Variants of a minibinder against an EthD family reductase

We begin with a 68-residue helical minibinder, which sits with its second and third helices against a patch of helices and loops on an EthD family reductase from Alphaproteobacteria.

The target sequence: MARFDFIVLSRCTPGEEATFEKWYADQHLPDVCAIDGVEAARFTRIRFQKTVDLDAPEWGYLAIYTLDADDPQTVIDAIAELRGTDAMPLSDALNRDGMVQAIGETIATYP

The starting binder: LKIHVRKKAKELKKEQEKVKNAKTKQRKLAAIVKTYRAFKQYLKDHGIPASPELLKEFKRFLYDRYLN

Folding the sequences together gives this model.
Amino acid sequence: MARFDFIVLSRCTPGEEATFEKWYADQHLPDVCAIDGVEAARFTRIRFQKTVDLDAPEWGYLAIYTLDADDPQTVIDAIAELRGTDAMPLSDALNRDGMVQAIGETIATYP
Amino acid sequence: LKIHVRKKAKELKKEQEKVKNAKTKQRKLAAIVKTYRAFKQYLKDHGIPASPELLKEFKRFLYDRYLN
Repeated sequence: MARFDFIVLSRCTPGEEATFEKWYADQHLPDVCAIDGVEAARFTRIRFQKTVDLDAPEWGYLAIYTLDADDPQTVIDAIAELRGTDAMPLSDALNRDGMVQAIGETIATYP
Repeated sequence: LKIHVRKKAKELKKEQEKVKNAKTKQRKLAAIVKTYRAFKQYLKDHGIPASPELLKEFKRFLYDRYLN
């Protein structure tokens, strides 16, 4: 088993922040964490965003999932199969435009 | 020609079984996620702390139950 971090930079439909935050915290994080290999999650409001030579949207939100899995692609595939279904409903407050998803393998820590 | 048709028929039957198995796995995964959600709600409703160890053990149980 190896350790990975799966991050999601996501956007909320303007004016629907309370709905978005509640859905993410109460429903989406647990739904994703029900997938084998997903150990934990944090959902955060972005307080500072900087990009270098990139015309990027302001995402507003960062989710971080701790993975302990043999192959993180299995987690990505499971999410793709389930999202938008009754098993993993999506909020209308979620704006998927410009969403970033990335998985990093832990290759060093400090301390 | 008859050999080619028989071989193609076996290939199509194998592909049909793969599609059926994939749909079954999708239904099982969906059931696991929904059951896990219900379990977390049960813990919240009864004031039971959802420790990482408890959630990990329940998730292991669900995957063993549905995929074995």

On the binder's second helix, L29 rests against target A78 and L82, while V33, K34, Y36 and K40 cover the surface around target P30, A34 and A87. Binder R37 forms a salt bridge with target D31. From the third helix, K59 and Y63 hydrogen-bond to the backbone around target D36. Every structure and binding outcome here is a computer prediction, with nothing measured.

Our first mutant is V33L, at a valine that touches target D31, A34, L82 and A87. The swap is predicted to weaken binding, and no reliable bound arrangement emerges. Leucine's extra length may not fit here.

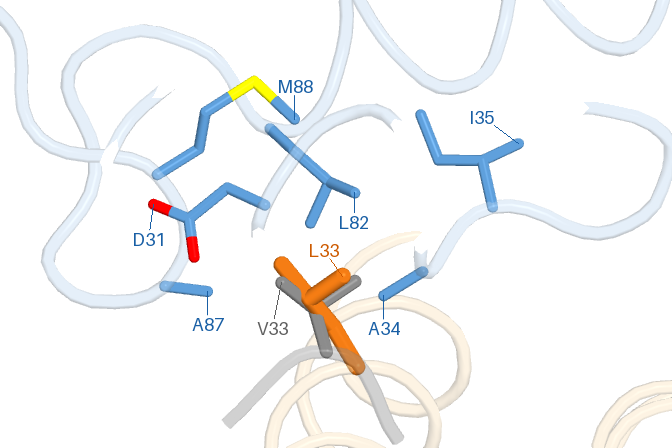
V33L beside target D31, A34, L82 and A87, with the old side chain gray, the new one orange and target residues blue. The close-ups each come from a single predicted structure, whose polar contacts are dashed; the text follows the consensus of the predictions, so the two can differ.

L29W/R37Q changes the leucine on target A78 and L82, along with the arginine that pairs with target D31 and hydrogen-bonds to the backbone of D86 and A87. Binding is predicted to weaken greatly, and the binder's placement is uncertain. Either the added bulk or the lost charge could be responsible.

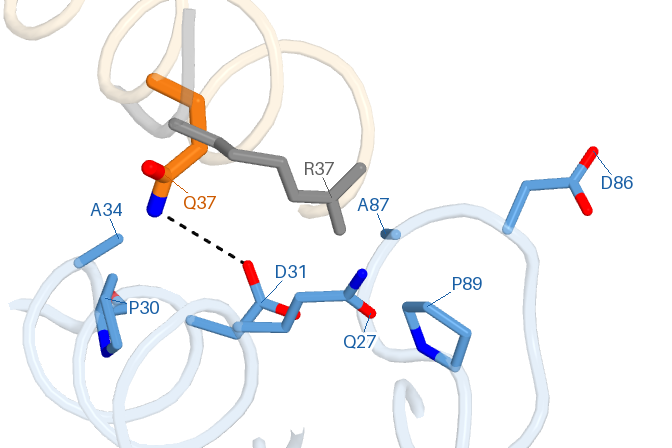
R37Q near target D31, D86 and A87.

Y63K replaces the tyrosine that lies against target D36 and bonds to the backbone of A34 and D36. This is predicted to strengthen binding, and the mutant becomes the current lead. The lysine gives up those backbone bonds but forms a salt bridge with D36, suggesting that a complementary charge is worth more here.

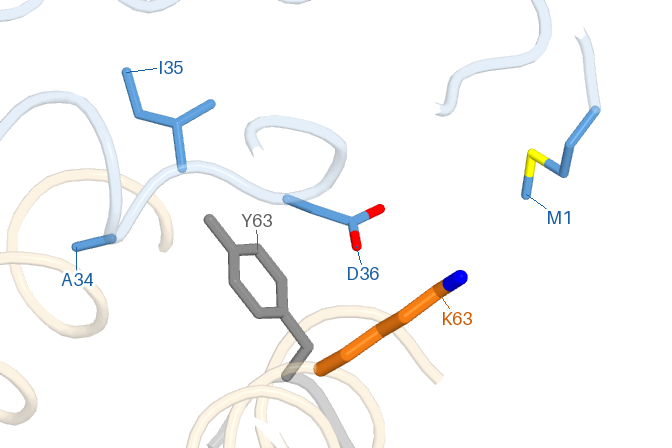
Y63K beside target A34, I35 and D36.

On that lead, R37E reverses the charge of the side chain engaging target D31, D86 and A87. It is predicted to destabilize the complex severely, leaving no trustworthy contacts to inspect. Glutamate probably repels D31, and it cannot donate arginine's hydrogen bonds to the backbone.

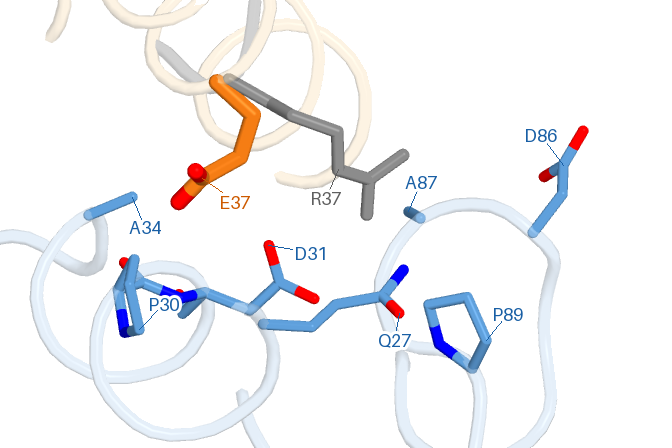
R37E laid onto the earlier design's pose, near target D31, D86 and A87.

L29F/A30S alters the leucine on target A78 and L82 and an alanine that grazes target L82 and A87. The pair is predicted to weaken binding sharply. Without a dependable structure, we cannot separate crowding by the ring from the effect of a new hydroxyl near nonpolar surface.

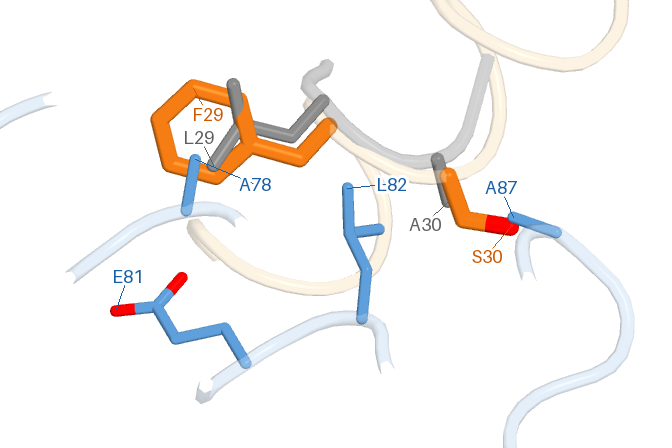
L29F/A30S with target A78, E81, L82 and A87.

In Q26Y/K59F, the original glutamine touches target E81, and the lysine touches target A34 while bonding to the backbone of C33, I35 and V38. These swaps are predicted to destabilize the complex greatly, and its geometry is unresolved. Phenylalanine cannot make lysine's hydrogen bonds, a plausible cause, though the tyrosine may contribute.

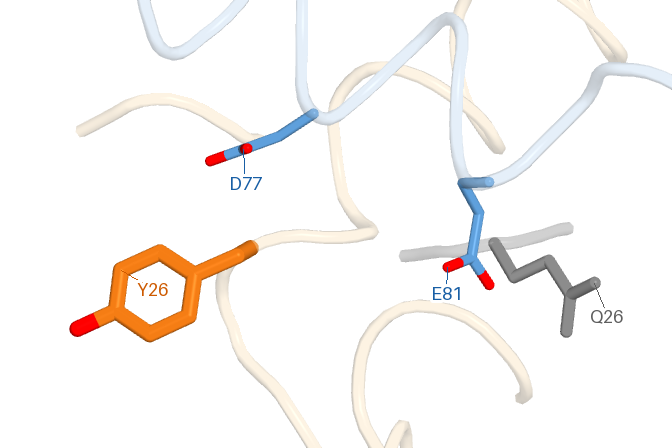
Q26Y laid onto the earlier design's pose, beside target D77 and E81.

L29V/R37E shortens the leucine on target A78 and L82 and replaces the arginine paired with target D31. Predicted binding weakens drastically, with no convincing placement. Since R37E did likewise alone, we learn little about the valine.

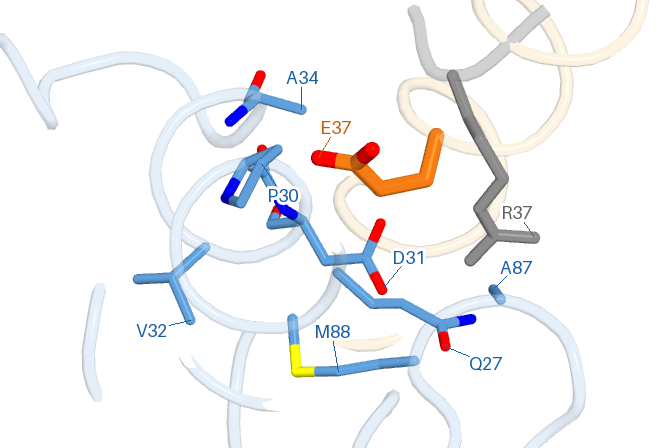
R37E superimposed on the earlier design's pose, near target P30, D31 and A87.

Y36V/R37W exchanges the tyrosine on target A34 and the arginine holding target D31, D86 and A87. This mutant is predicted to weaken binding by a wide margin, and its contacts cannot be assigned reliably. Tryptophan cannot supply a salt bridge, and valine offers less surface than tyrosine, so both may matter.

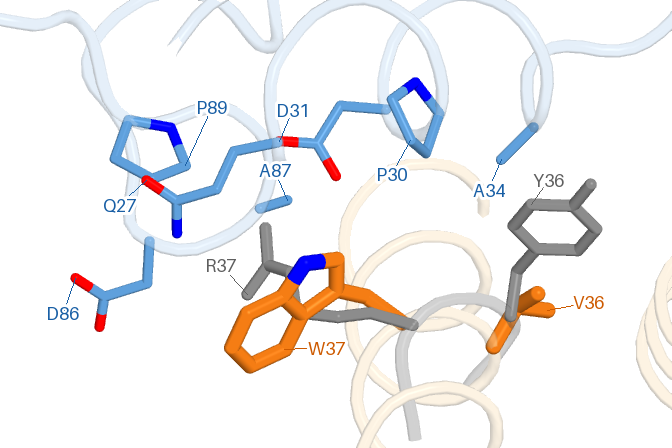
Y36V/R37W with target P30, D31, A34 and A87.

K40R changes a lysine resting on target P30. The swap is predicted to stabilize the complex, and it joins Y63K in the current lead. Arginine rests on the same proline, so the contacts offer no clear explanation, although its broad, flat tip may cover the ring better.

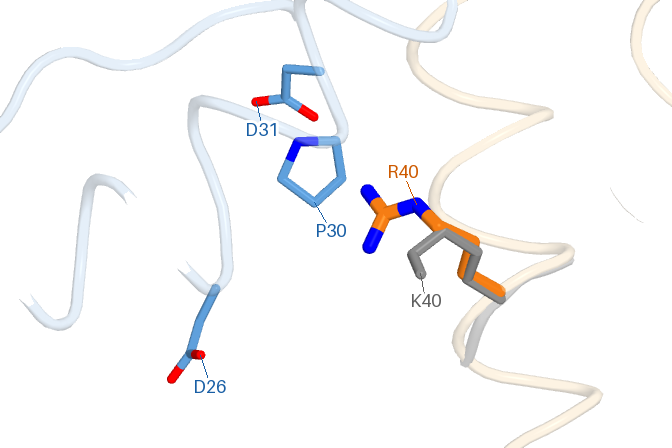
K40R near target D26, P30 and D31.

Y36I/L67P replaces the tyrosine, which in this lead touches target P30 and A34, and a loop leucine lying against target D36. Together they are predicted to destabilize the complex substantially. Isoleucine keeps only A34, and proline makes no lasting contact, so lost packing at either site is a likely cause.

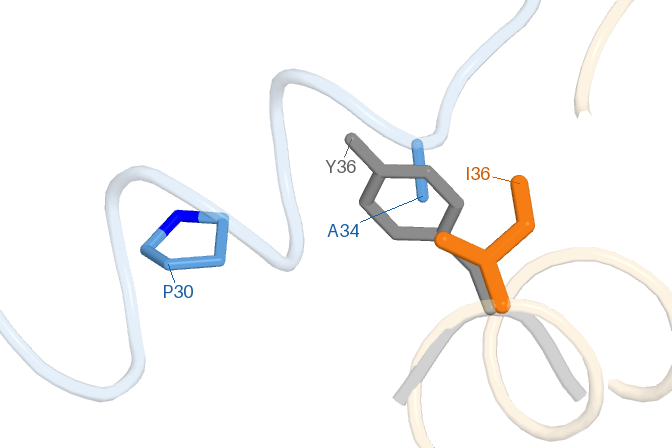
Y36I beside target P30 and A34.

L29Y/L67Y puts tyrosines in place of the leucine on target A78 and L82 and the leucine on target D36. Binding is predicted to weaken. Both tyrosines keep those partners, and binder Y29 adds target E81, so the contacts do not account for the decline.

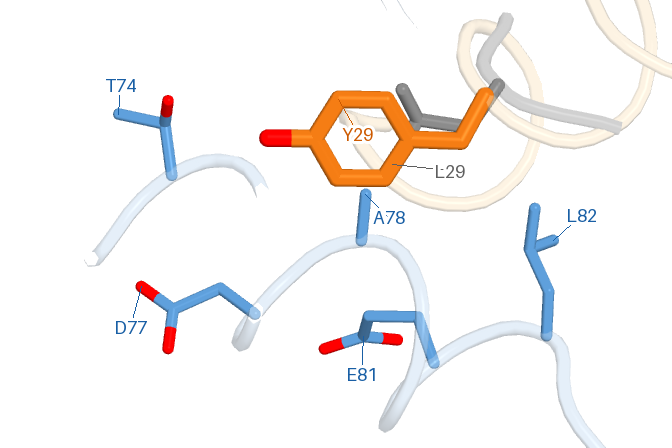
L29Y with target A78, E81 and L82.

R37H/K63V changes the residues that form salt bridges with target D31 and D36. It is predicted to weaken binding greatly. The histidine touches target Q27 instead of arginine's partners, the valine merely rests on D36, and binder L67 loses its contact there. A new bridge from binder K56 to target E39 apparently cannot compensate.

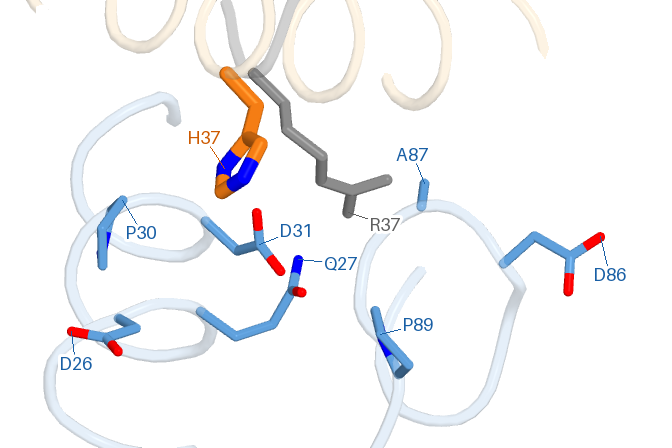
R37H near target Q27, D31, D86 and A87.

V33M revisits the valine nestled against target D31, A34 and A87. Methionine is predicted to destabilize the complex severely, and the binder finds no well-defined position. As with leucine, a longer side chain seems hard to accommodate.

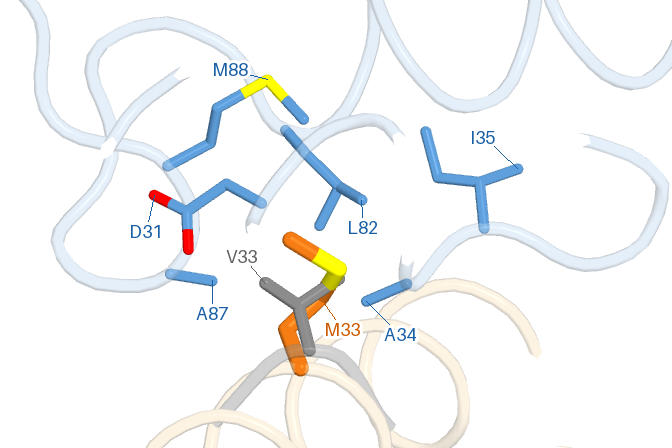
V33M among target D31, A34, L82 and A87.

Q26K/K34L replaces a glutamine that now just brushes target E81 and L82, and a lysine against target D86 and A87. The pair is predicted to strengthen binding, and both swaps enter the current lead. The new lysine skims target E81, L82 and T85, while the leucine sits on A87. A positive charge near E81 or a more hydrophobic partner for A87 could help, but neither is tested alone.

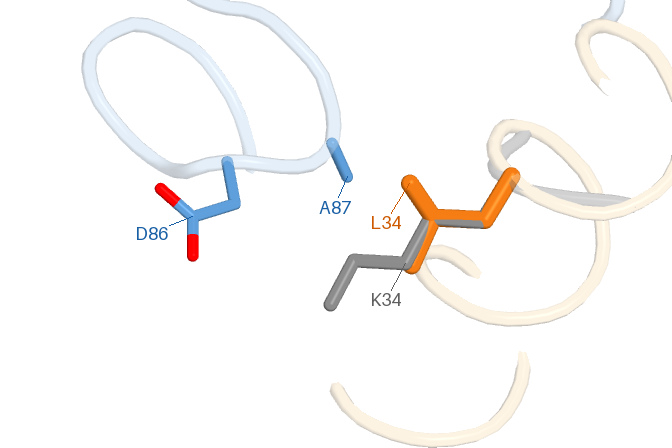
K34L beside target D86 and A87.

K8I/R27E changes residues on the binder's first and second helices, neither in steady contact with the target. It is predicted to stabilize the complex, and both swaps are carried forward. The new residues also lack steady contacts, so any explanation, such as altered helix stability or overall charge, is speculative.

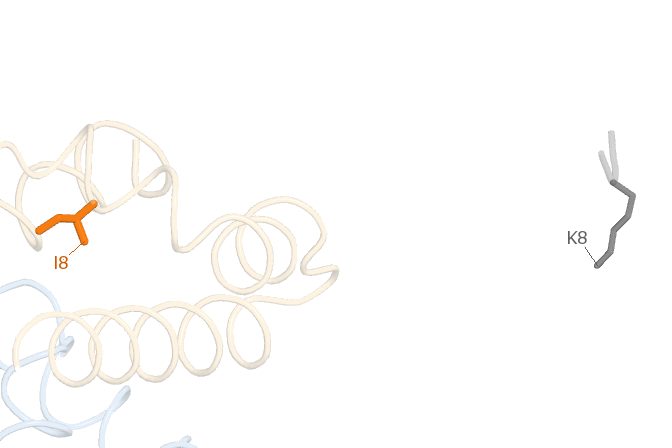
K8I with the old binder laid onto the new pose and no target residue close enough to draw.

L29G/K63N replaces the leucine on target A78 and L82 and the lysine paired with target D36. This combination is predicted to weaken binding. Glycine scarcely reaches L82, and asparagine trades the salt bridge for a hydrogen bond to D36. These changes probably outweigh a new bridge between binder R40 and target D31.

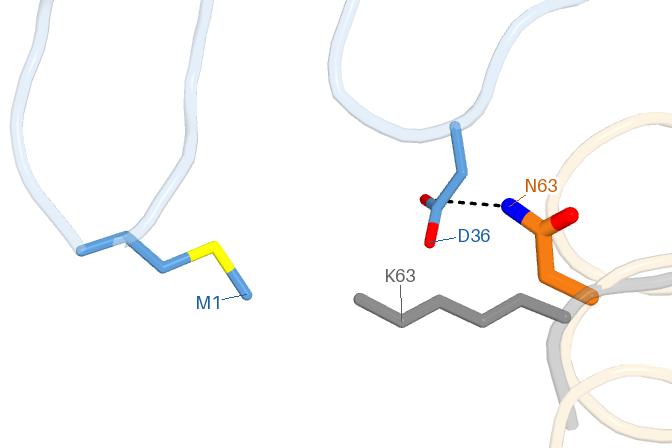
K63N near target M1 and D36.

A50P/R60K alters a loop alanine and a third-helix arginine, neither of which consistently touches the target. Predicted binding is essentially unchanged, so the current lead stays. Binder R40 gains a salt bridge to target D31, but the swapped residues remain out of steady contact, which may be why they matter little.

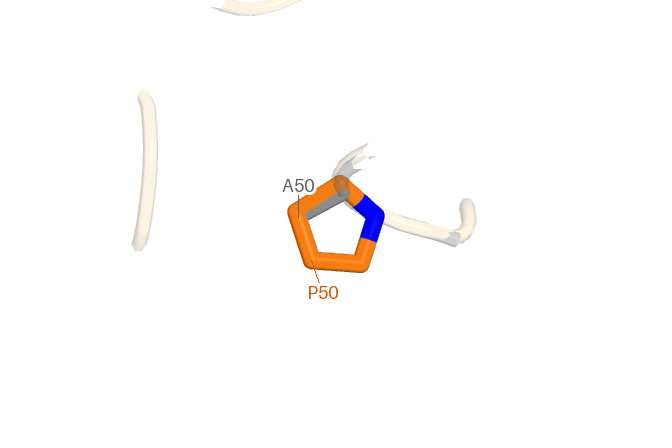
A50P, with no target residue near enough to show.

The best design of the series is therefore K8I/Q26K/R27E/K34L/K40R/Y63K. It is predicted to bind far more strongly than the start, through a confidently modelled interface in which binder R40 also hydrogen-bonds to the backbone of target D26.

Its sequence: LKIHVRKIAKELKKEQEKVKNAKTKKEKLAAIVLTYRAFRQYLKDHGIPASPELLKEFKRFLKDRYLN

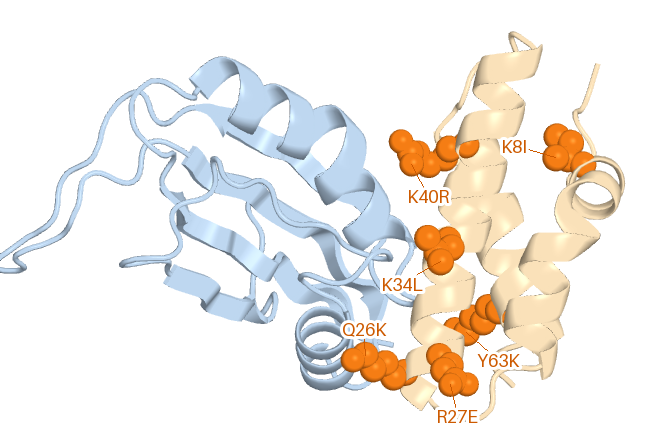
The whole final complex, with the target pale blue, the binder pale orange and side chains that differ from the start as orange spheres.

So what does this target want from a binder? The predictions favor positive side chains facing its acids and backbone carbonyls: binder R37 for target D31 and the D86 and A87 backbone, binder K63 for target D36, and probably binder K59 for the backbone around target I35. At binder position 40, they prefer arginine to lysine.

Around those charges, they favor fitted packing from the binder's compact V33 and, on the evidence of paired swaps only, its L29, L34, Y36 and L67, with K26 near target E81. They argue most directly against an acid at binder position 37 or a longer side chain at 33, and every mutant that gives up binder R37, L29 or Y36 is predicted to bind more weakly.